User: The target is a DUF2934 family protein from Xanthomonadaceae.

Target sequence: MDPAERQRRTRELARQIWETEGRPDGQELRHWGMAERLVEAEIAARALEQPANEGTAGEEDDRADA

Starting nanobody, numbered sequentially along the chain: QVQLVESGGGLVQPGGSLRLSCAASGSISSMFMLGWYRQAPGEQRESVASMLIAGVLDYADSVKGRFTISRDNAKNTVALQMNSLKPEDTAVYYCHAFTLLRGSYVHYWGQGTQVTVSS

Structure prediction before any mutation:
Amino acid sequence: MDPAERQRRTRELARQIWETEGRPDGQELRHWGMAERLVEAEIAARALEQPANEGTAGEEDDRADA
Amino acid sequence: QVQLVESGGGLVQPGGSLRLSCAASGSISSMFMLGWYRQAPGEQRESVASMLIAGVLDYADSVKGRFTISRDNAKNTVALQMNSLKPEDTAVYYCHAFTLLRGSYVHYWGQGTQVTVSS
């Protein structure tokens, strides 16, 4: 997973946790840390479900103007 | 669908102990996050203890060293051992489970169990 996608998913998970806790102030670093751990778990779960795509660039010749 | 039912709440003296249990009607072994939240009257709901799928634990600062979250996959339950209880631990405690299913976040909540710490 590229770094930009990892950051987007981490931000979304941190938002989910924040909303679950009632939108508290001042908890951003804690929520971000929890979200990072969940993104790592999500990546590991995906690798178990789709091992055939791991390390393969089947769409690597995707044209920019496709 | 998963249903969560809490038990083990009650009235206890300061310094006492309680063990909360959360029974699940469906498998919890693959949940991203399992945990306990609490809400006192007039307060926002706050995280107490969470167990992430990778085995990482998160505790609120106010309960560290006193509370322990655990899971029993054979019984399909999540427990919260609460030691050295204080009046500020008084709240309704909710069991929570969280997972990602095909791109959608799914949350499950119990009905809550009251914990009261008073002399």

Advisor: All the structures, and the effect of each change, are inferred from computer predictions rather than measured.

User: What does F32R+Y105R do to the nanobody?

Advisor: The modelled interaction gets weaker. In the parent, Phe32 in CDR1 rests against the target's Glu42, and Tyr105 in CDR3 lies across its Glu12, Leu13 and Gln16. Arginines might seem suited to those glutamates, but the variant has no reliable pose to show any pairing. Losing either aromatic ring could be the cost.

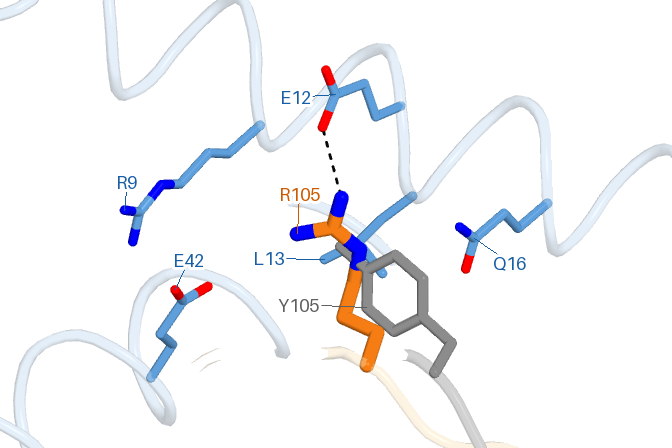
Y105R near the target's Glu12, Leu13 and Gln16, with the old side chain gray, the new one orange and target residues blue. Here and below, any dashes link polar atoms that lie close in one sampled model; the text follows the consensus of the predictions, so the two can differ.

User: And F98I+Y105F?

Advisor: The modelled interaction holds about level, so the parent stays. Its Phe98, in CDR3, touches the target's Leu13 and Leu38. Isoleucine keeps that position hydrophobic, and Phe105 keeps a ring, which may explain the tolerance, though the variant's placement is uncertain.

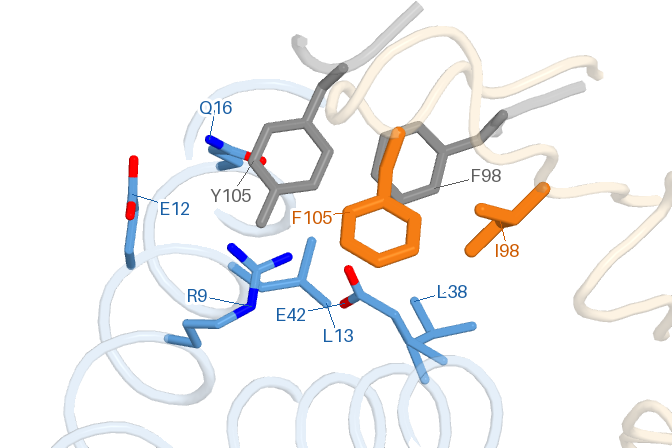
F98I+Y105F with the target's Leu13, Gln16 and Leu38.

User: What about M33F+Y105D?

Advisor: There is little change in the modelled interaction, and neither substitution is kept. The parent's Met33, in CDR1, meets the target's Met34. Trading Tyr105 for an acid near the target's Glu12 looks costly, yet the pair is tolerated. Without a dependable pose, the contacts cannot say why.

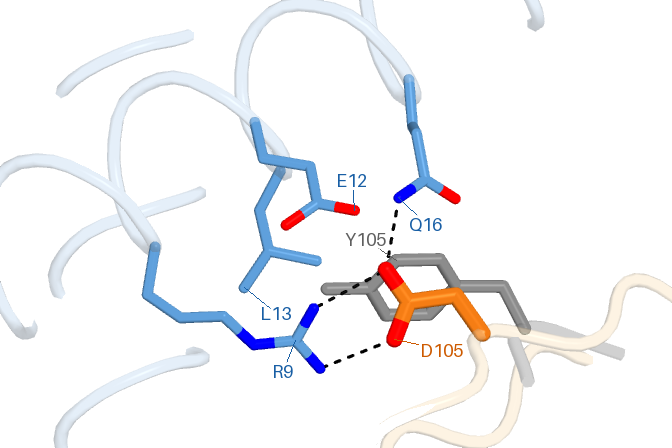
Y105D beside the target's Glu12, Leu13 and Gln16.

User: How does D58Q+Y105N fare?

Advisor: It weakens the modelled interaction. Asp58 in CDR2 forms a salt bridge with the target's Arg30 and touches its Met34. Neutral glutamine cannot supply that charge, and asparagine offers less surface than Tyr105. Either loss could matter, and the new contacts are unresolved.

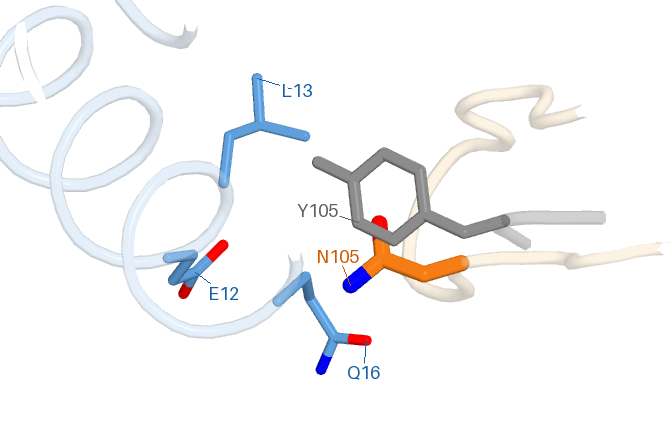
Y105N with the target's Glu12, Leu13 and Gln16.

User: What happens with F32L+H107D?

Advisor: The modelled interaction comes out weaker. Leucine replaces the ring that meets the target's Glu42, while aspartate adds a charge in CDR3, where His107 grazes the target's Gln16 and Thr20. No trustworthy pose emerges, and the two effects cannot be separated.

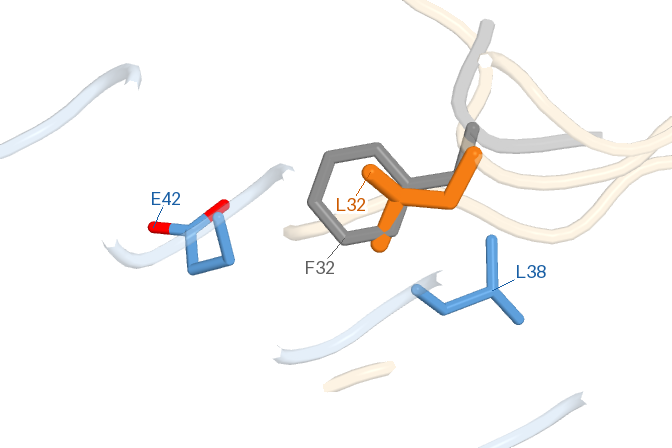
F32L near the target's Leu38 and Glu42.

User: And S50A+L52N, both in CDR2?

Advisor: This pair gives a weaker modelled interaction. The parent's Ser50 only brushes the target's Met34, but Leu52 nestles against its Arg37 and Leu38. A polar amide plausibly suits that largely greasy contact less well, although the pose is uncertain and Ala50 may contribute.

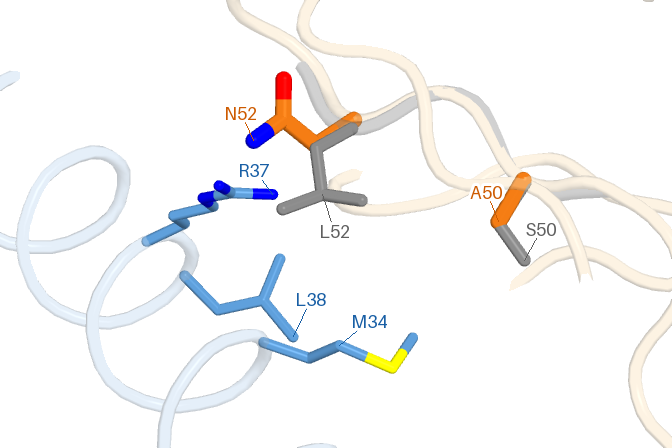
S50A+L52N laid onto the parent's pose, with the target's Met34, Arg37 and Leu38.

User: What does I53L do alone?

Advisor: It leaves the modelled interaction essentially unchanged and is not kept. Ile53 in CDR2 sits against the target's Ala41. Leucine has the same size and similar hydrophobicity, so it may do the same job, but its contacts cannot be placed reliably.

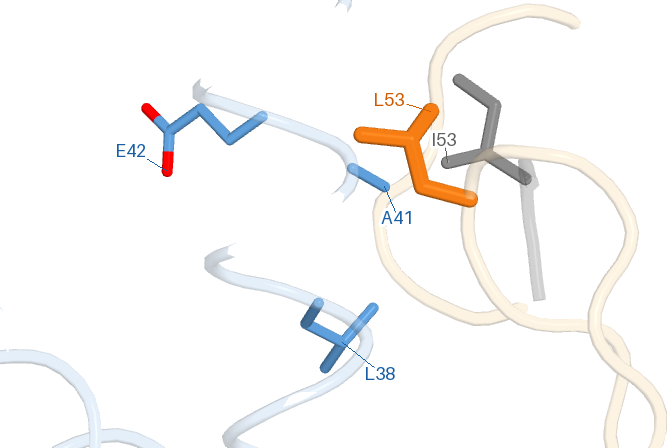
I53L near the target's Leu38, Ala41 and Glu42.

User: What about F32L+A54G?

Advisor: The modelled interaction gets stronger, and this variant becomes the parent. Where Phe32 met the target's Glu42, Leu32 lightly touches its Leu38, and the nanobody's Ile53 eases away from the target's Ala41. Position 54 in CDR2 makes no steady contact before or after. Glycine may let that loop settle differently, but the contacts don't explain the gain or assign it to one change.

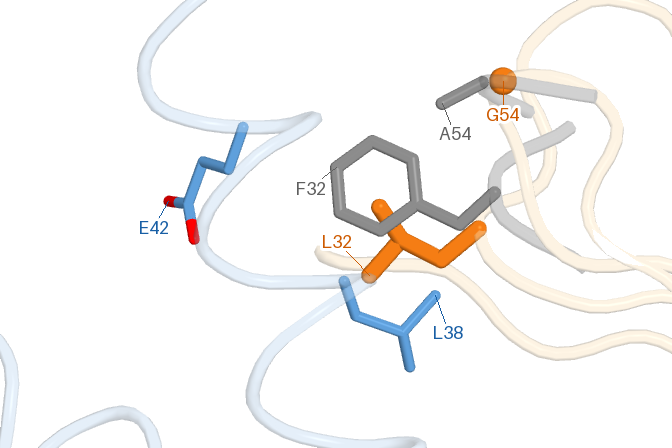
F32L+A54G with the target's Leu38 and Glu42.

User: From that parent, what does L32P+Y105R do?

Advisor: The modelled interaction becomes much weaker, with no reliable pose. Leu32 has just a light contact with the target's Leu38, but proline restricts the backbone and could distort CDR1. Arg105 again removes the ring lying on the target's Glu12, Leu13 and Gln16. Both Arg105 variants fare poorly, though each carries a second change.

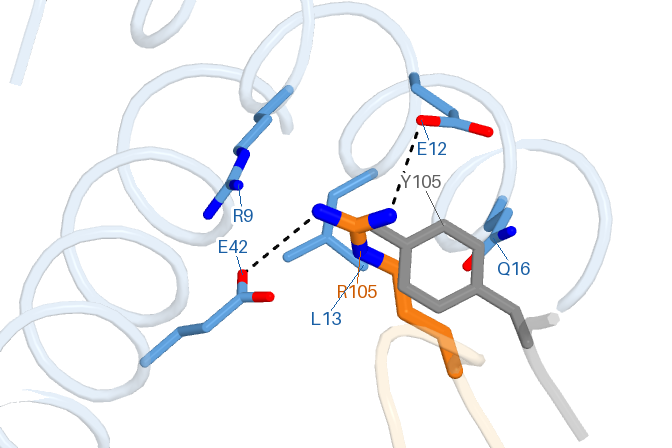
Y105R among the target's Glu12, Leu13 and Gln16.

User: And L101R+H107N, in CDR3?

Advisor: Together they make the modelled interaction weaker. Leu101 has no steady partner, whereas Arg101 reaches Arg63 in the target's tail, bringing like charges together. In this parent, His107 hydrogen-bonds to the target's Gln16 and Thr20, and Asn107 keeps only the Thr20 bond. The nanobody's Ser47 also loses the target's Glu21. Either change could be responsible.

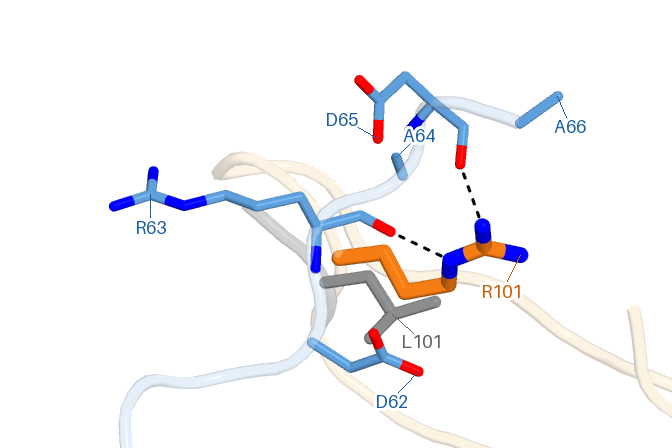
L101R, with the parent laid onto the new pose, near the target's Asp62, Arg63 and Asp65.

User: How does I53F compare?

Advisor: The modelled interaction stays about the same, so the parent remains. Ile53 now only skims the target's Leu38 and Ala41, while the larger phenylalanine lies against its Ala41 and Ala45. Extra hydrophobic contact here apparently earns little.

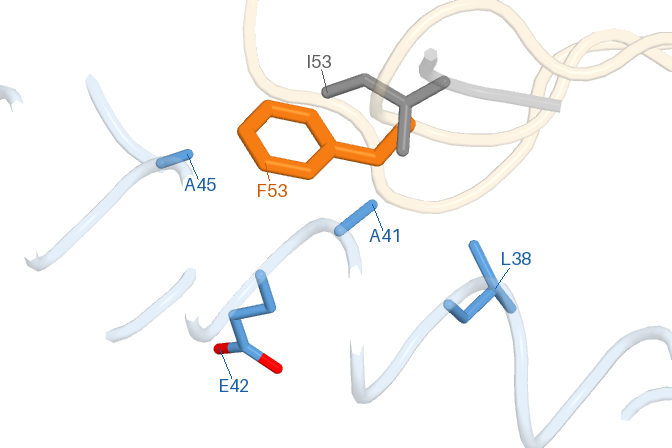
I53F beside the target's Leu38, Ala41 and Ala45.

User: And I53F+Y105F?

Advisor: Now the modelled interaction weakens, and the pose is uncertain. Since I53F alone is neutral, suspicion falls on Y105F or the combination. Phe105 lacks the hydroxyl of the tyrosine that lies on the target's Glu12, Leu13 and Gln16. It was tolerated alongside F98I, however, so any cost seems to depend on context.

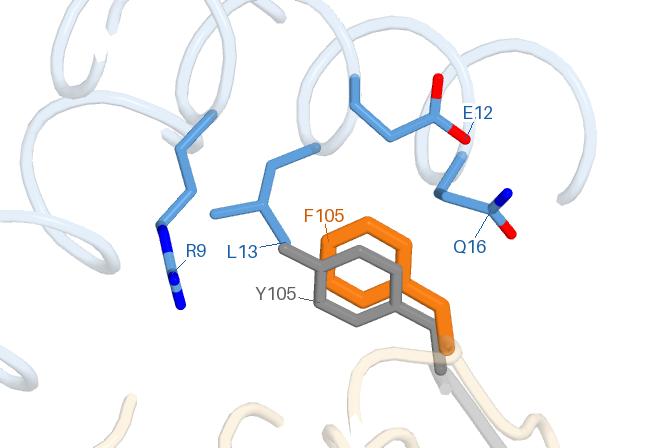
Y105F near the target's Glu12, Leu13 and Gln16.

User: What about I53K?

Advisor: The modelled interaction gets much stronger, making this the new parent. Like isoleucine, Lys53 touches the target's Leu38 and Ala41 only lightly, and it also brushes Arg37. Elsewhere, the nanobody's Phe98 gains contact with the target's Ile17. A flexible, charged side chain may suit this edge of the site and let the nanobody seat better, but no new salt bridge appears, and the contacts hardly account for so large a gain.

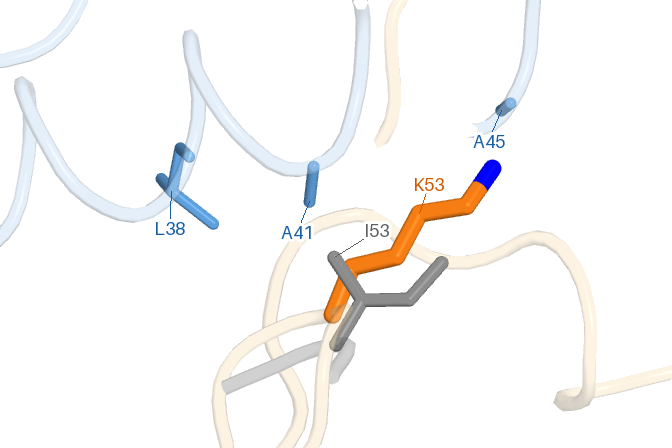
I53K with the target's Leu38, Ala41 and Ala45.

User: What does H107Y do?

Advisor: It makes the modelled interaction far weaker. Tyr107 keeps histidine's hydrogen bond to the target's Gln16 and presses against that residue too. But the nanobody's Met33 loses the target's Ile17 and Met34, and its Phe98 loses the target's Gln16. The bigger ring probably props the surfaces apart, gaining local contact at the expense of central packing.

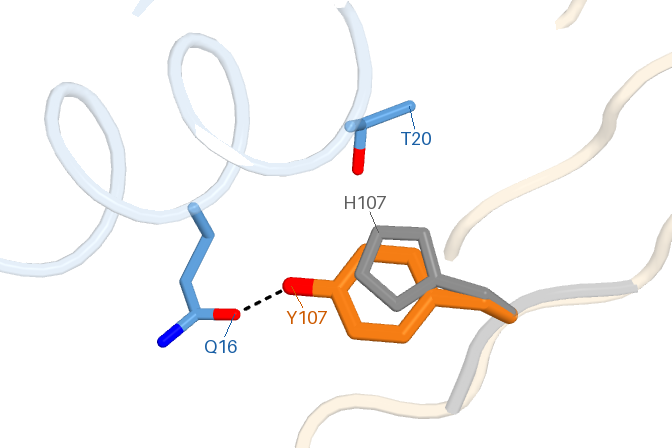
H107Y, with the parent laid onto the new pose, beside the target's Gln16 and Thr20.

User: And K53V?

Advisor: The modelled interaction weakens sharply. Valine sits more snugly on the target's Ala41 than lysine does, yet the nanobody's Phe98 loses the target's Ile17. With isoleucine, leucine and phenylalanine also showing no advantage here, hydrophobic packing seems not to be what position 53 needs.

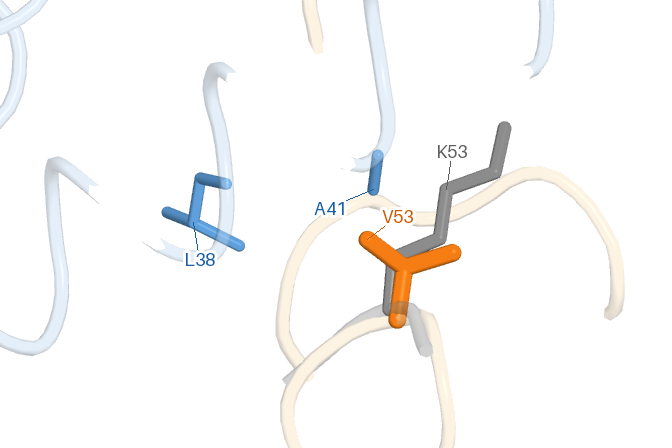
K53V, with the parent laid onto the new pose, near the target's Leu38 and Ala41.

User: What happens with M33I+H107N?

Advisor: The modelled interaction strengthens, and both changes pass into the parent. Met33 contacts the target's Ile17 and Met34, whereas Ile33 fits against its Ile17 and Leu38, and the nanobody's Phe98 gives up Ile17. Asn107 hydrogen-bonds to the target's Thr20, replacing histidine's bond to Gln16. Branched isoleucine may fill the hydrophobic patch better. H107N also appeared in a weaker variant with L101R, and neither change here is tested alone, so the credit stays with the pair.

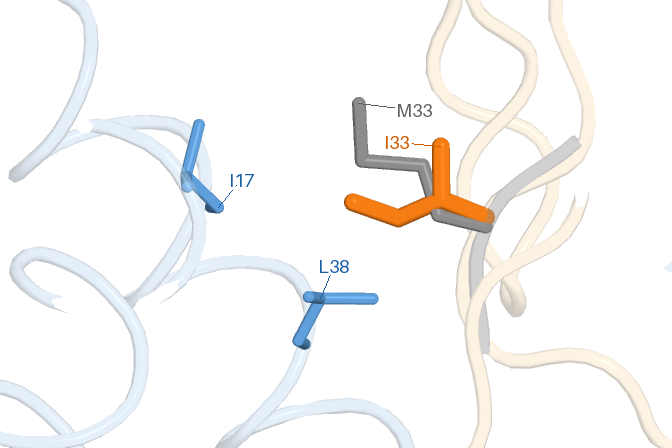
M33I, with the parent laid onto the new pose, beside the target's Ile17 and Leu38.

User: What about G54S+D58F?

Advisor: A much weaker modelled interaction results, and the pose shifts. Phe58 still touches the target's Arg30 and Met34 but cannot form aspartate's salt bridge with Arg30. Ser54 loses glycine's slight contact with the target's Ala41. The missing charge is a likely cause, consistent with the D58Q variant, though both involve a second change.

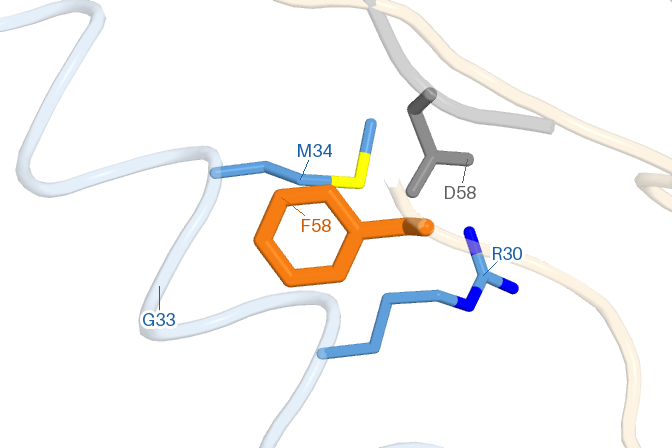
D58F with the target's Arg30, Gly33 and Met34.

User: And V56A+T99V?

Advisor: The modelled interaction barely moves, so the parent is retained. Ala56 in CDR2 still meets the target's Arg37, as valine does, and position 99 in CDR3 has no steady contact either way. The nanobody's Leu32 and Lys53 settle closer to the target's Leu38 and Ala41, respectively, without evident benefit.

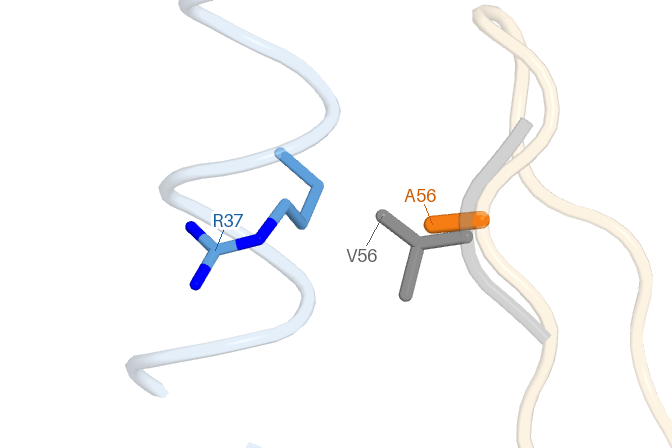
V56A, with the parent laid onto the new pose, against the target's Arg37.

User: Which design is best overall?

Advisor: The one carrying F32L+M33I+I53K+A54G+H107N. Its modelled interaction is much stronger than the starting nanobody's, and its interface is predicted with confidence.

Its sequence: QVQLVESGGGLVQPGGSLRLSCAASGSISSMLILGWYRQAPGEQRESVASMLKGGVLDYADSVKGRFTISRDNAKNTVALQMNSLKPEDTAVYYCHAFTLLRGSYVNYWGQGTQVTVSS

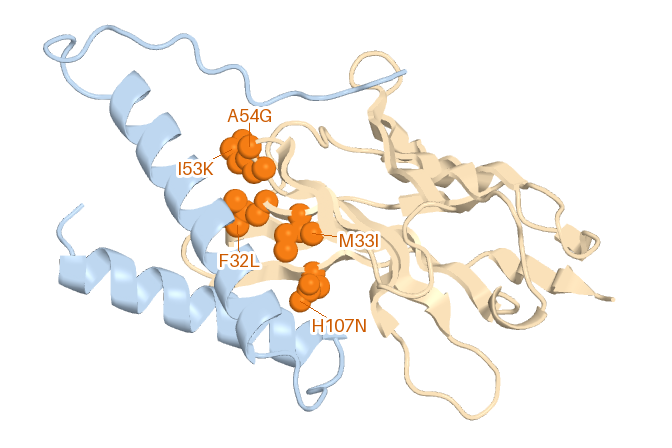
The final complex, with the target pale blue, the nanobody pale orange and side chains that differ from the start as orange spheres.

User: What does this target want from a binder?

Advisor: The predictions favor hydrophobic side chains against the target's helices: the nanobody's Ile33 on Ile17 and Leu38, its Leu52 on Met34, Arg37 and Leu38, and its Phe98 on Leu13 and Gln16. Tyr105 covers the target's Glu12, Leu13 and Gln16, and no variant replacing it comes out ahead. The framework's Tyr37 and Trp109, with His96 in CDR3, gather around the target's Thr20, although none is varied.

Around that core, they favor an acid at nanobody position 58 to pair with the target's Arg30, a compact, neutral hydrogen-bonding residue at 107, and lysine at 53, the clearest single gain. Leu32 and Gly54 are supported as a pair, and position 56 appears to tolerate a smaller side chain.

They argue most directly against a bulky tyrosine at 107 and a return to a hydrophobic residue at 53. Less certainly, because the changes come in pairs, they disfavor losing the charge at 58, a polar residue at 52, proline or arginine at 32, and arginine at 101 or 105.